Scientist: The target is an AraC-family transcriptional regulator from Eubacteriales, possibly just one domain of it: MIYLELFLLDIIQSHSSVQTTPPVRHPGFFEDASPNRKKRLEPILQYMQFHICERLTLSTICEKFSLSRSSLQTLFHNEKGCGAMEYFSELKIQRAKDIIRDGNMNFTEIAYYLSYSSLPYFSRCFKKSTGMSPAKYASSVKGISQALKNAPARSAPVREA

The starting design is a 63-residue minibinder: SNYYIENMTPEEFERKKMKAFRLARQRMKAGQSMEEAFRSIAEEYQDKDPPLAEVARDVAQKM

Structure prediction before any mutation:
């Protein structure tokens, strides 16, 4: 009888939740990465953050870190559950969210700031990652954006450098 | 090769790029194209703030 109650609760959550929480599965939840893989990954993640406003290619990262494409992709799949360039795209979208919350750029400026080739392409990537358009996201964070303007801590470098 | 860009921290680079975009917005409101705005920022700031000028030039070159 307890299983029926848990089953009904799951059904209710499914029907009442229209907001698709990203089915984001943090890649690290599956297994602890070995210390050596984490140490190899950290410089690459910092390099991605340094170049967040640029276009990186898989080849450029491979050359910088003396890795084959397969080794780089295996490292990211094991540690993040996605390819290296997919992860970099996710970092850009997280930065785009921060910029939208600040309210200091329009969407065309954000697209070029993050080195997307066009606003329509940026919008498609944003929706693919977040489940909503940049405009819908901006509307949803309107109150948060105003609160952040009153909180100087929001300008801190919180990228876990 | 861009000396200042290569020697900035990630936080400094993004701050400079964000500032360059704020300055460019003012010039675009005054009628410049986006590329023209970033090139004029690079020229104006090359002595006052060379890191900013280099970032603005880099943006313009990639347009």
């Amino acid at each position: 009888m307890i299983y029926l109650e848990l089953f009904l609760l799951d059904i209710i959550q499914s029907h009442s939740s229209v907001q698709t929480t990203p089915p984001v599965r943090h890649p690290g939840f599956f297994e602890d990465a070995s210390p050596n893989r984490k140490k190899r990954l950290e410089p690459i993640l910092q390099y991605m953050q340094f170049h967040i406003c640029e276009r990186l290619t898989l080849s450029t990262i491979c050359e910088k870190f003396s890795l084959s494409r397969s080794s780089l992709q295996t490292l990211f799949h094991n540690e993040k559950g996605c390819g290296a360039m997919e992860y970099f795209s996710e970092l850009k979208i997280q930065r785009a969210k921060d910029i939208i919350r600040d309210g200091n750029m329009n969407f065309t400026e954000i697209a070029y700031y993050l080195s997307y080739s066009s606003l329509p392409y940026f919008s498609r990537c944003f929706k693919k990652s977040t489940g909503m358009s940049p405009a819908k996201y901006a509307s949803s964070v309107k109150g948060i954006s105003q609160a952040l303007k009153n909180a100087p801590a929001r300008s801190a470098p919180v990228r876990e450098a | 090769s861009n000396y200042y860009i290569e020697n900035m921290t990630p936080e400094e680079f993004e701050r400079k790029k964000m500032k360059a975009f704020r300055l460019a917005r003012q010039r675009m409101k005054a009628g410049q194209s986006m590329e023209e705005a970033f090139r004029s920022i690079a020229e104006e700031y090359q002595d006052k703030d060379p890191p900013l000028a280099e970032v603005a030039r880099d943006v313009a070159q990639k347009m």

Where do they meet?

Colleague: Mostly along the binder's second helix. Its P10 and F13 lie against the target's F50, C53 and E54, while M18 and F21 cover a largely nonpolar patch formed by the target's I99, M105, Y112 and Y113. Binder residues E14, R25 and K62 form salt bridges with target R95, E109 and E54, respectively. All structures and binding outcomes here are computed predictions, with nothing measured experimentally.

Scientist: What happens in the first trial, with R25F/M28Q on the binder?

Colleague: It is predicted to improve binding greatly and becomes the working design. R25 had a salt bridge to target E109 and a hydrogen bond to the N104 backbone. F25 instead packs against target M105, E109 and Y112, plausibly burying more nonpolar surface. M28 only grazed the target, and Q28 makes no lasting contact. The pose shifts, with binder R22 reaching target N104 and K17 losing its backbone hydrogen bonds, so the ring cannot take sole credit.

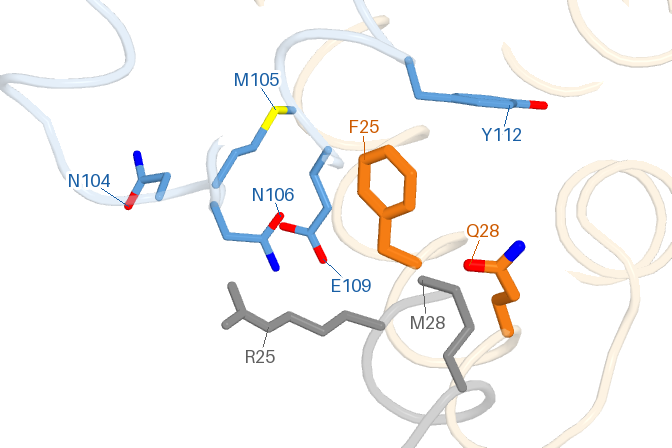
R25F/M28Q near target M105, E109 and Y112, with old side chains gray, new ones orange and target residues blue. Each close-up shows one of several predicted models, with close polar atoms joined by dashes; the discussion ignores those that don't recur across predictions.

Scientist: What about I5T/F25Y?

Colleague: The pair is predicted to impair binding severely, leaving no reliable pose. Binder I5 only brushed target F50. Tyrosine keeps the ring at 25 but adds a hydroxyl, which may be costly to bury, though the threonine could also be responsible.

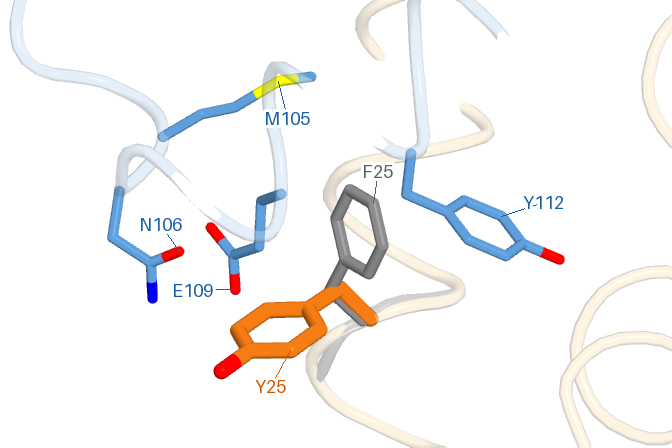
F25Y overlaid on the earlier pose, beside target M105, E109 and Y112.

Scientist: And K29W/M34I?

Colleague: Binding is predicted to be much impaired, and the binder cannot be placed with confidence. Tryptophan cannot keep K29's salt bridge to target E109, and branched isoleucine may fit target Y112 less well than flexible M34 did.

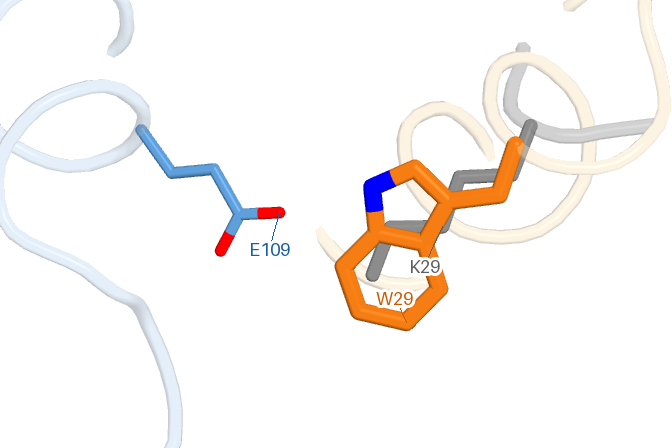
K29W beside target E109.

Scientist: How does F25R/K62R fare?

Colleague: It is predicted to impair binding heavily. In a shifted pose, R25 regains its polar contacts with target E109 and N104 but lacks the ring's packing on Y112. Position 62 trades its salt bridge with target E54 for a place near target R55, where like charges probably repel.

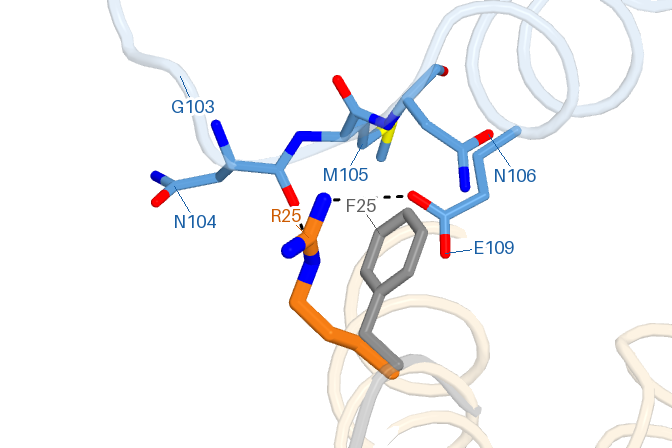
F25R near target N104, M105 and E109, with the old binder overlaid on the new pose.

Scientist: Next is M18V/F25K.

Colleague: That is predicted to impair binding sharply, with no dependable pose. Binder M18 reached target I99, M105 and Y113. Valine is shorter, and lysine replaces the ring at 25 with a charged chain, so both edits probably thin the nonpolar contact.

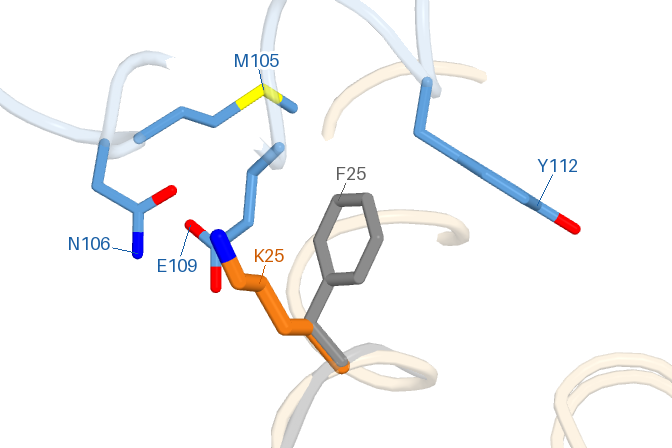
F25K overlaid on the earlier pose, near target M105, E109 and Y112.

Scientist: What does K17E/F25Y do?

Colleague: It too is predicted to impair binding greatly, and the placement becomes uncertain. Binder K17 rested on target C53, and a glutamate there might be repelled by neighboring E54. Tyrosine at 25 has now fared poorly with different partners, which casts suspicion on it without isolating it.

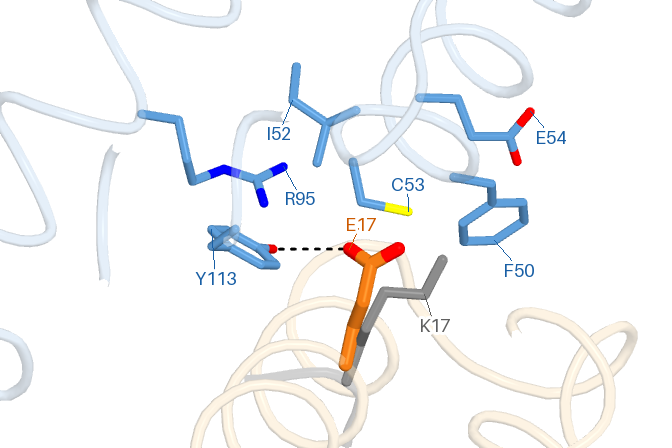
K17E near target C53, E54 and Y113.

Scientist: And F21L/M34F?

Colleague: Together they are predicted to impair binding badly, and no convincing pose emerges. Binder F21 lay against target Y112 and Y113, with M34 also on Y112. Leucine offers those tyrosines less flat surface, while a rigid ring at 34 may crowd them.

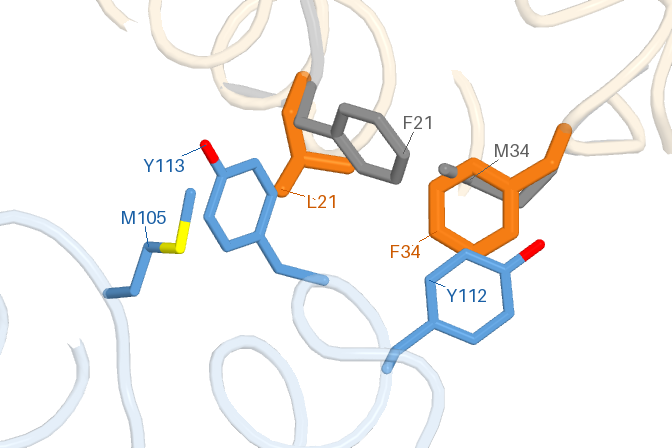
F21L/M34F overlaid on the earlier pose, by target M105, Y112 and Y113.

Scientist: What comes of P10L/R22N?

Colleague: This trial is predicted to improve binding, and it becomes the working design. L10 packs on target Q49 and F50, as proline did, while N22 only skims the target's N104, where R22 had packed. The contacts don't explain the gain, although leucine might cover the F50 ring more fully.

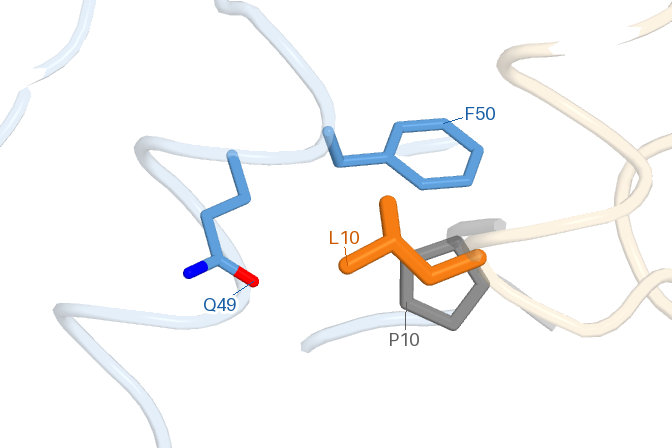
P10L against target Q49 and F50, with the old binder overlaid on the new pose.

Scientist: How about N2A/M18R?

Colleague: These edits are predicted to impair binding substantially, and the pose moves. Binder position 2 loses its contact with the target's Y3. R18 finds a salt bridge with target D102 and still touches Y113, but leaves I99 and M105. The charge pair seems a poor exchange for that nonpolar packing.

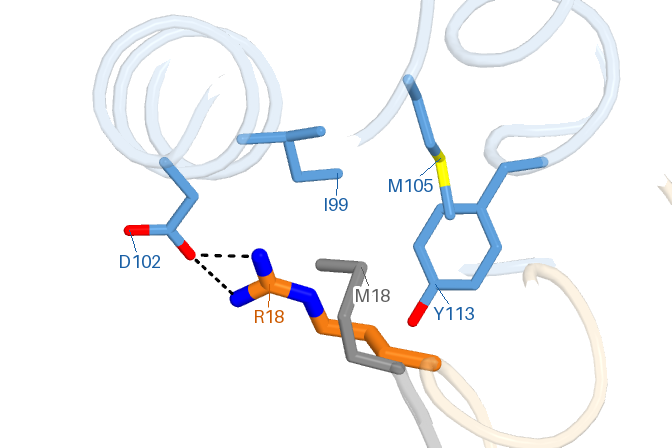
M18R near target I99, D102, M105 and Y113.

Scientist: Then I5M/F25L?

Colleague: Binding is predicted to be severely impaired, with no trustworthy pose. In the working design, binder I5 touches target L4, and F25 spans target M105, E109 and Y112. Both replacements are hydrophobic, which suggests that shape matters too at one position or both.

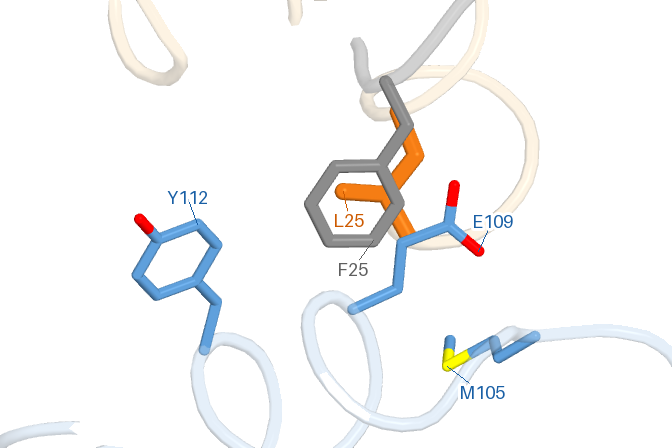
F25L beside target M105, E109 and Y112.

Scientist: What is the outcome for N2W/K62V?

Colleague: They are predicted to impair binding by a wide margin. The binder shifts, and W2 merely grazes target F50, whereas N2 packed on target Y3. V62 gives up lysine's contact with target M1 and its salt bridge to E54, so little replaces what is lost.

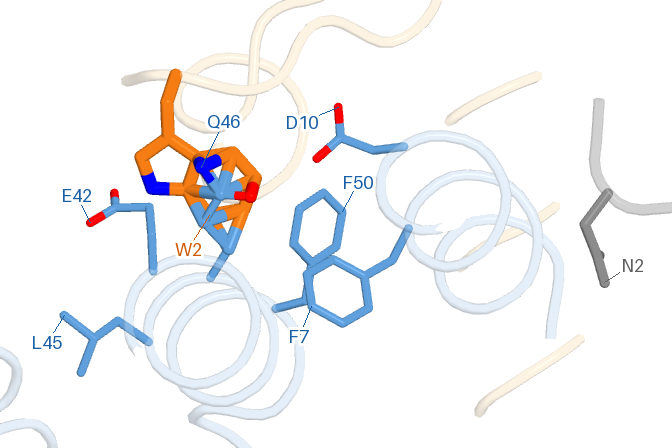
N2W near target Q46 and F50, with the old binder overlaid on the new pose.

Scientist: And E14Y/F25W?

Colleague: That combination is predicted to impair binding greatly, leaving the pose unresolved. Tyrosine removes the negative charge that paired binder E14 with target R95. Tryptophan keeps position 25 aromatic but may be too bulky there.

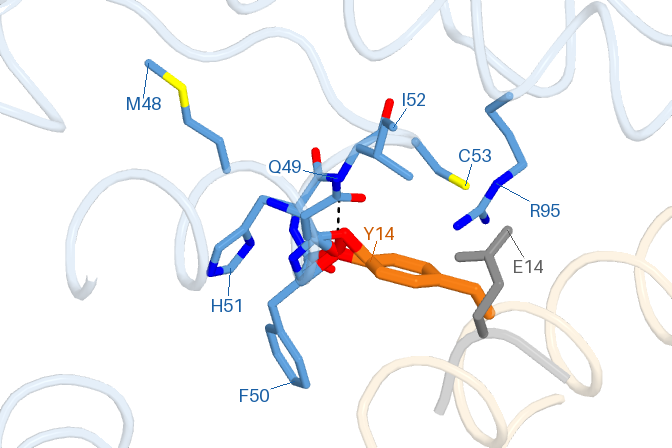
E14Y near target F50, C53 and R95.

Scientist: Where does F25I/D58N land?

Colleague: It is predicted to impair binding steeply, without a credible pose. Binder D58 had only a glancing contact with target M1. That makes the loss of F25's flat face against target Y112 the likelier cause, though an effect on the binder's own fold remains possible.

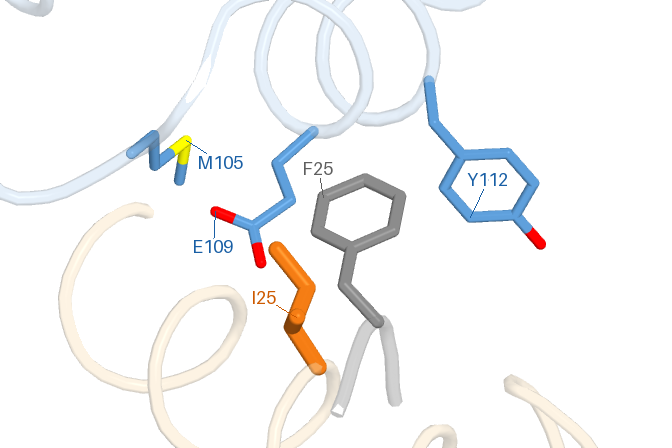
F25I near target M105, E109 and Y112.

Scientist: What about M18F/N22R?

Colleague: The pair is predicted to improve binding and is carried forward as the working design. F18 keeps methionine's contacts with target I99, M105 and Y113 and adds N104, perhaps filling the patch better. The restored R22 packs on N104 again, and binder K17 gains a salt bridge with target E54. Either edit could contribute.

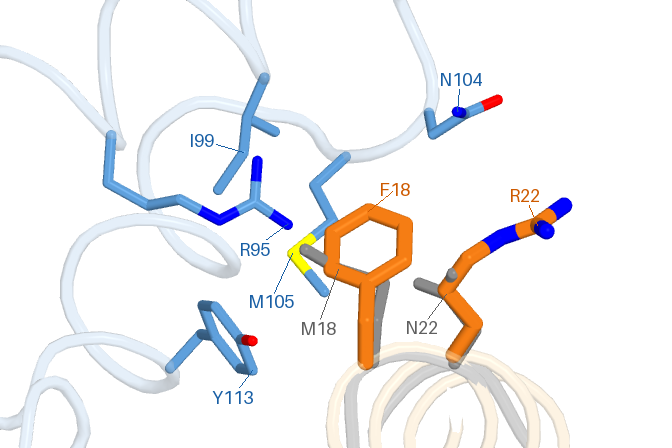
M18F/N22R by target I99, N104, M105 and Y113.

Scientist: How does F18V/K62A do?

Colleague: It is predicted to impair binding strongly. V18 still touches target M105 and Y113 but no longer reaches I99 or N104. Alanine removes the salt bridge from 62 to target E54, and binder K17 loses its own as it settles against target Y113. Both packing and charge pairing appear to suffer.

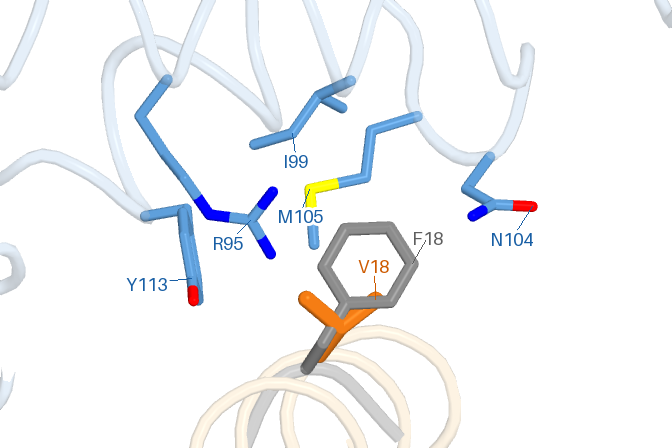
F18V near target I99, N104, M105 and Y113.

Scientist: And F13L/F18A?

Colleague: Binding is again predicted to be greatly impaired. L13 stays on target F50, but A18 scarcely reaches target M105 and Y113, probably leaving the patch underfilled. Binder K17 also abandons target C53 and E54 for a hydrogen bond to the F50 backbone.

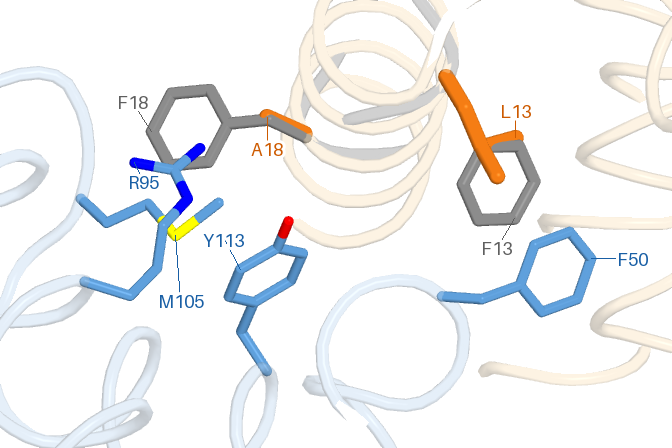
F13L/F18A near target F50, M105 and Y113, with the old binder overlaid on the new pose.

Scientist: What happens with F25R/M63L?

Colleague: It is predicted to impair binding drastically, and no pose is well supported. Binder M63 hardly met target Y112, whereas F25 packed against it. Arginine at 25 also fared poorly alongside K62R, so losing the ring is the more plausible explanation.

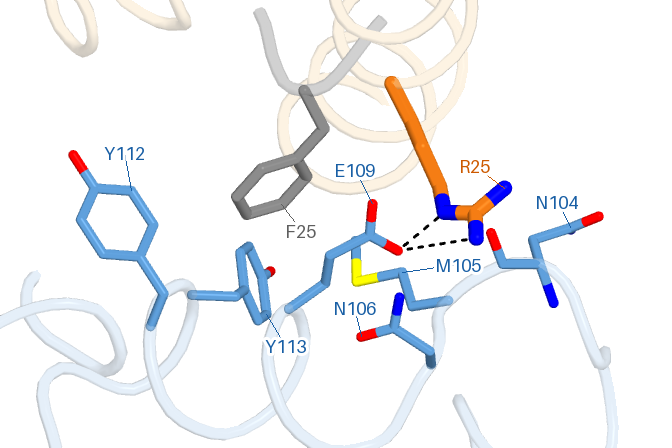
F25R near target M105, E109 and Y112.

Scientist: Which design is best overall?

Colleague: The working design after M18F/N22R, which carries P10L/M18F/R25F/M28Q relative to the start. It has a confidently modelled interface and is predicted to bind far better than the starting design.

Its sequence is: SNYYIENMTLEEFERKKFKAFRLAFQRQKAGQSMEEAFRSIAEEYQDKDPPLAEVARDVAQKM

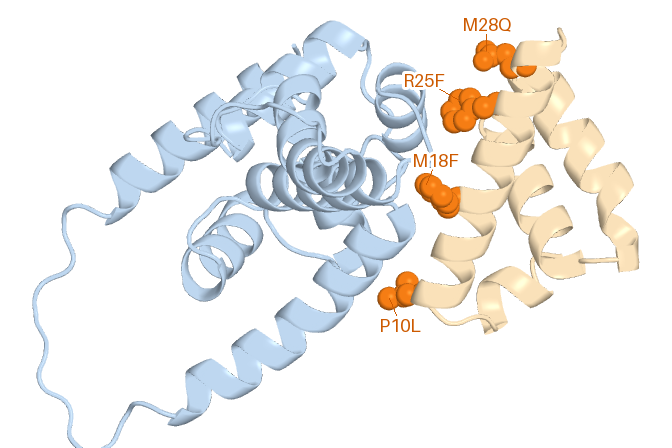
The final complex, with the target pale blue, the binder pale orange and side chains that differ from the start as orange spheres.

Scientist: So what does this target want from a binder?

Colleague: The predictions favor a helix that lays phenylalanines at 18, 21 and 25 across the target's I99, M105, Y112 and Y113, with binder M34 supporting the contact at Y112. Position 18 seems to need a large nonpolar side chain, and position 25 looks particular about phenylalanine. Binder I5, L10 and F13 add a nonpolar cover for target F50. Around these patches, the favored design pairs opposite charges: binder E14 with target R95, K17 and K62 with E54, and K29 with E109.

Edits always came in pairs, so each single preference is an inference. Still, the predictions argue against small or charged residues at 18, against aliphatic, charged or larger aromatic residues at 25, and against giving up the salt bridges that flank the nonpolar patches.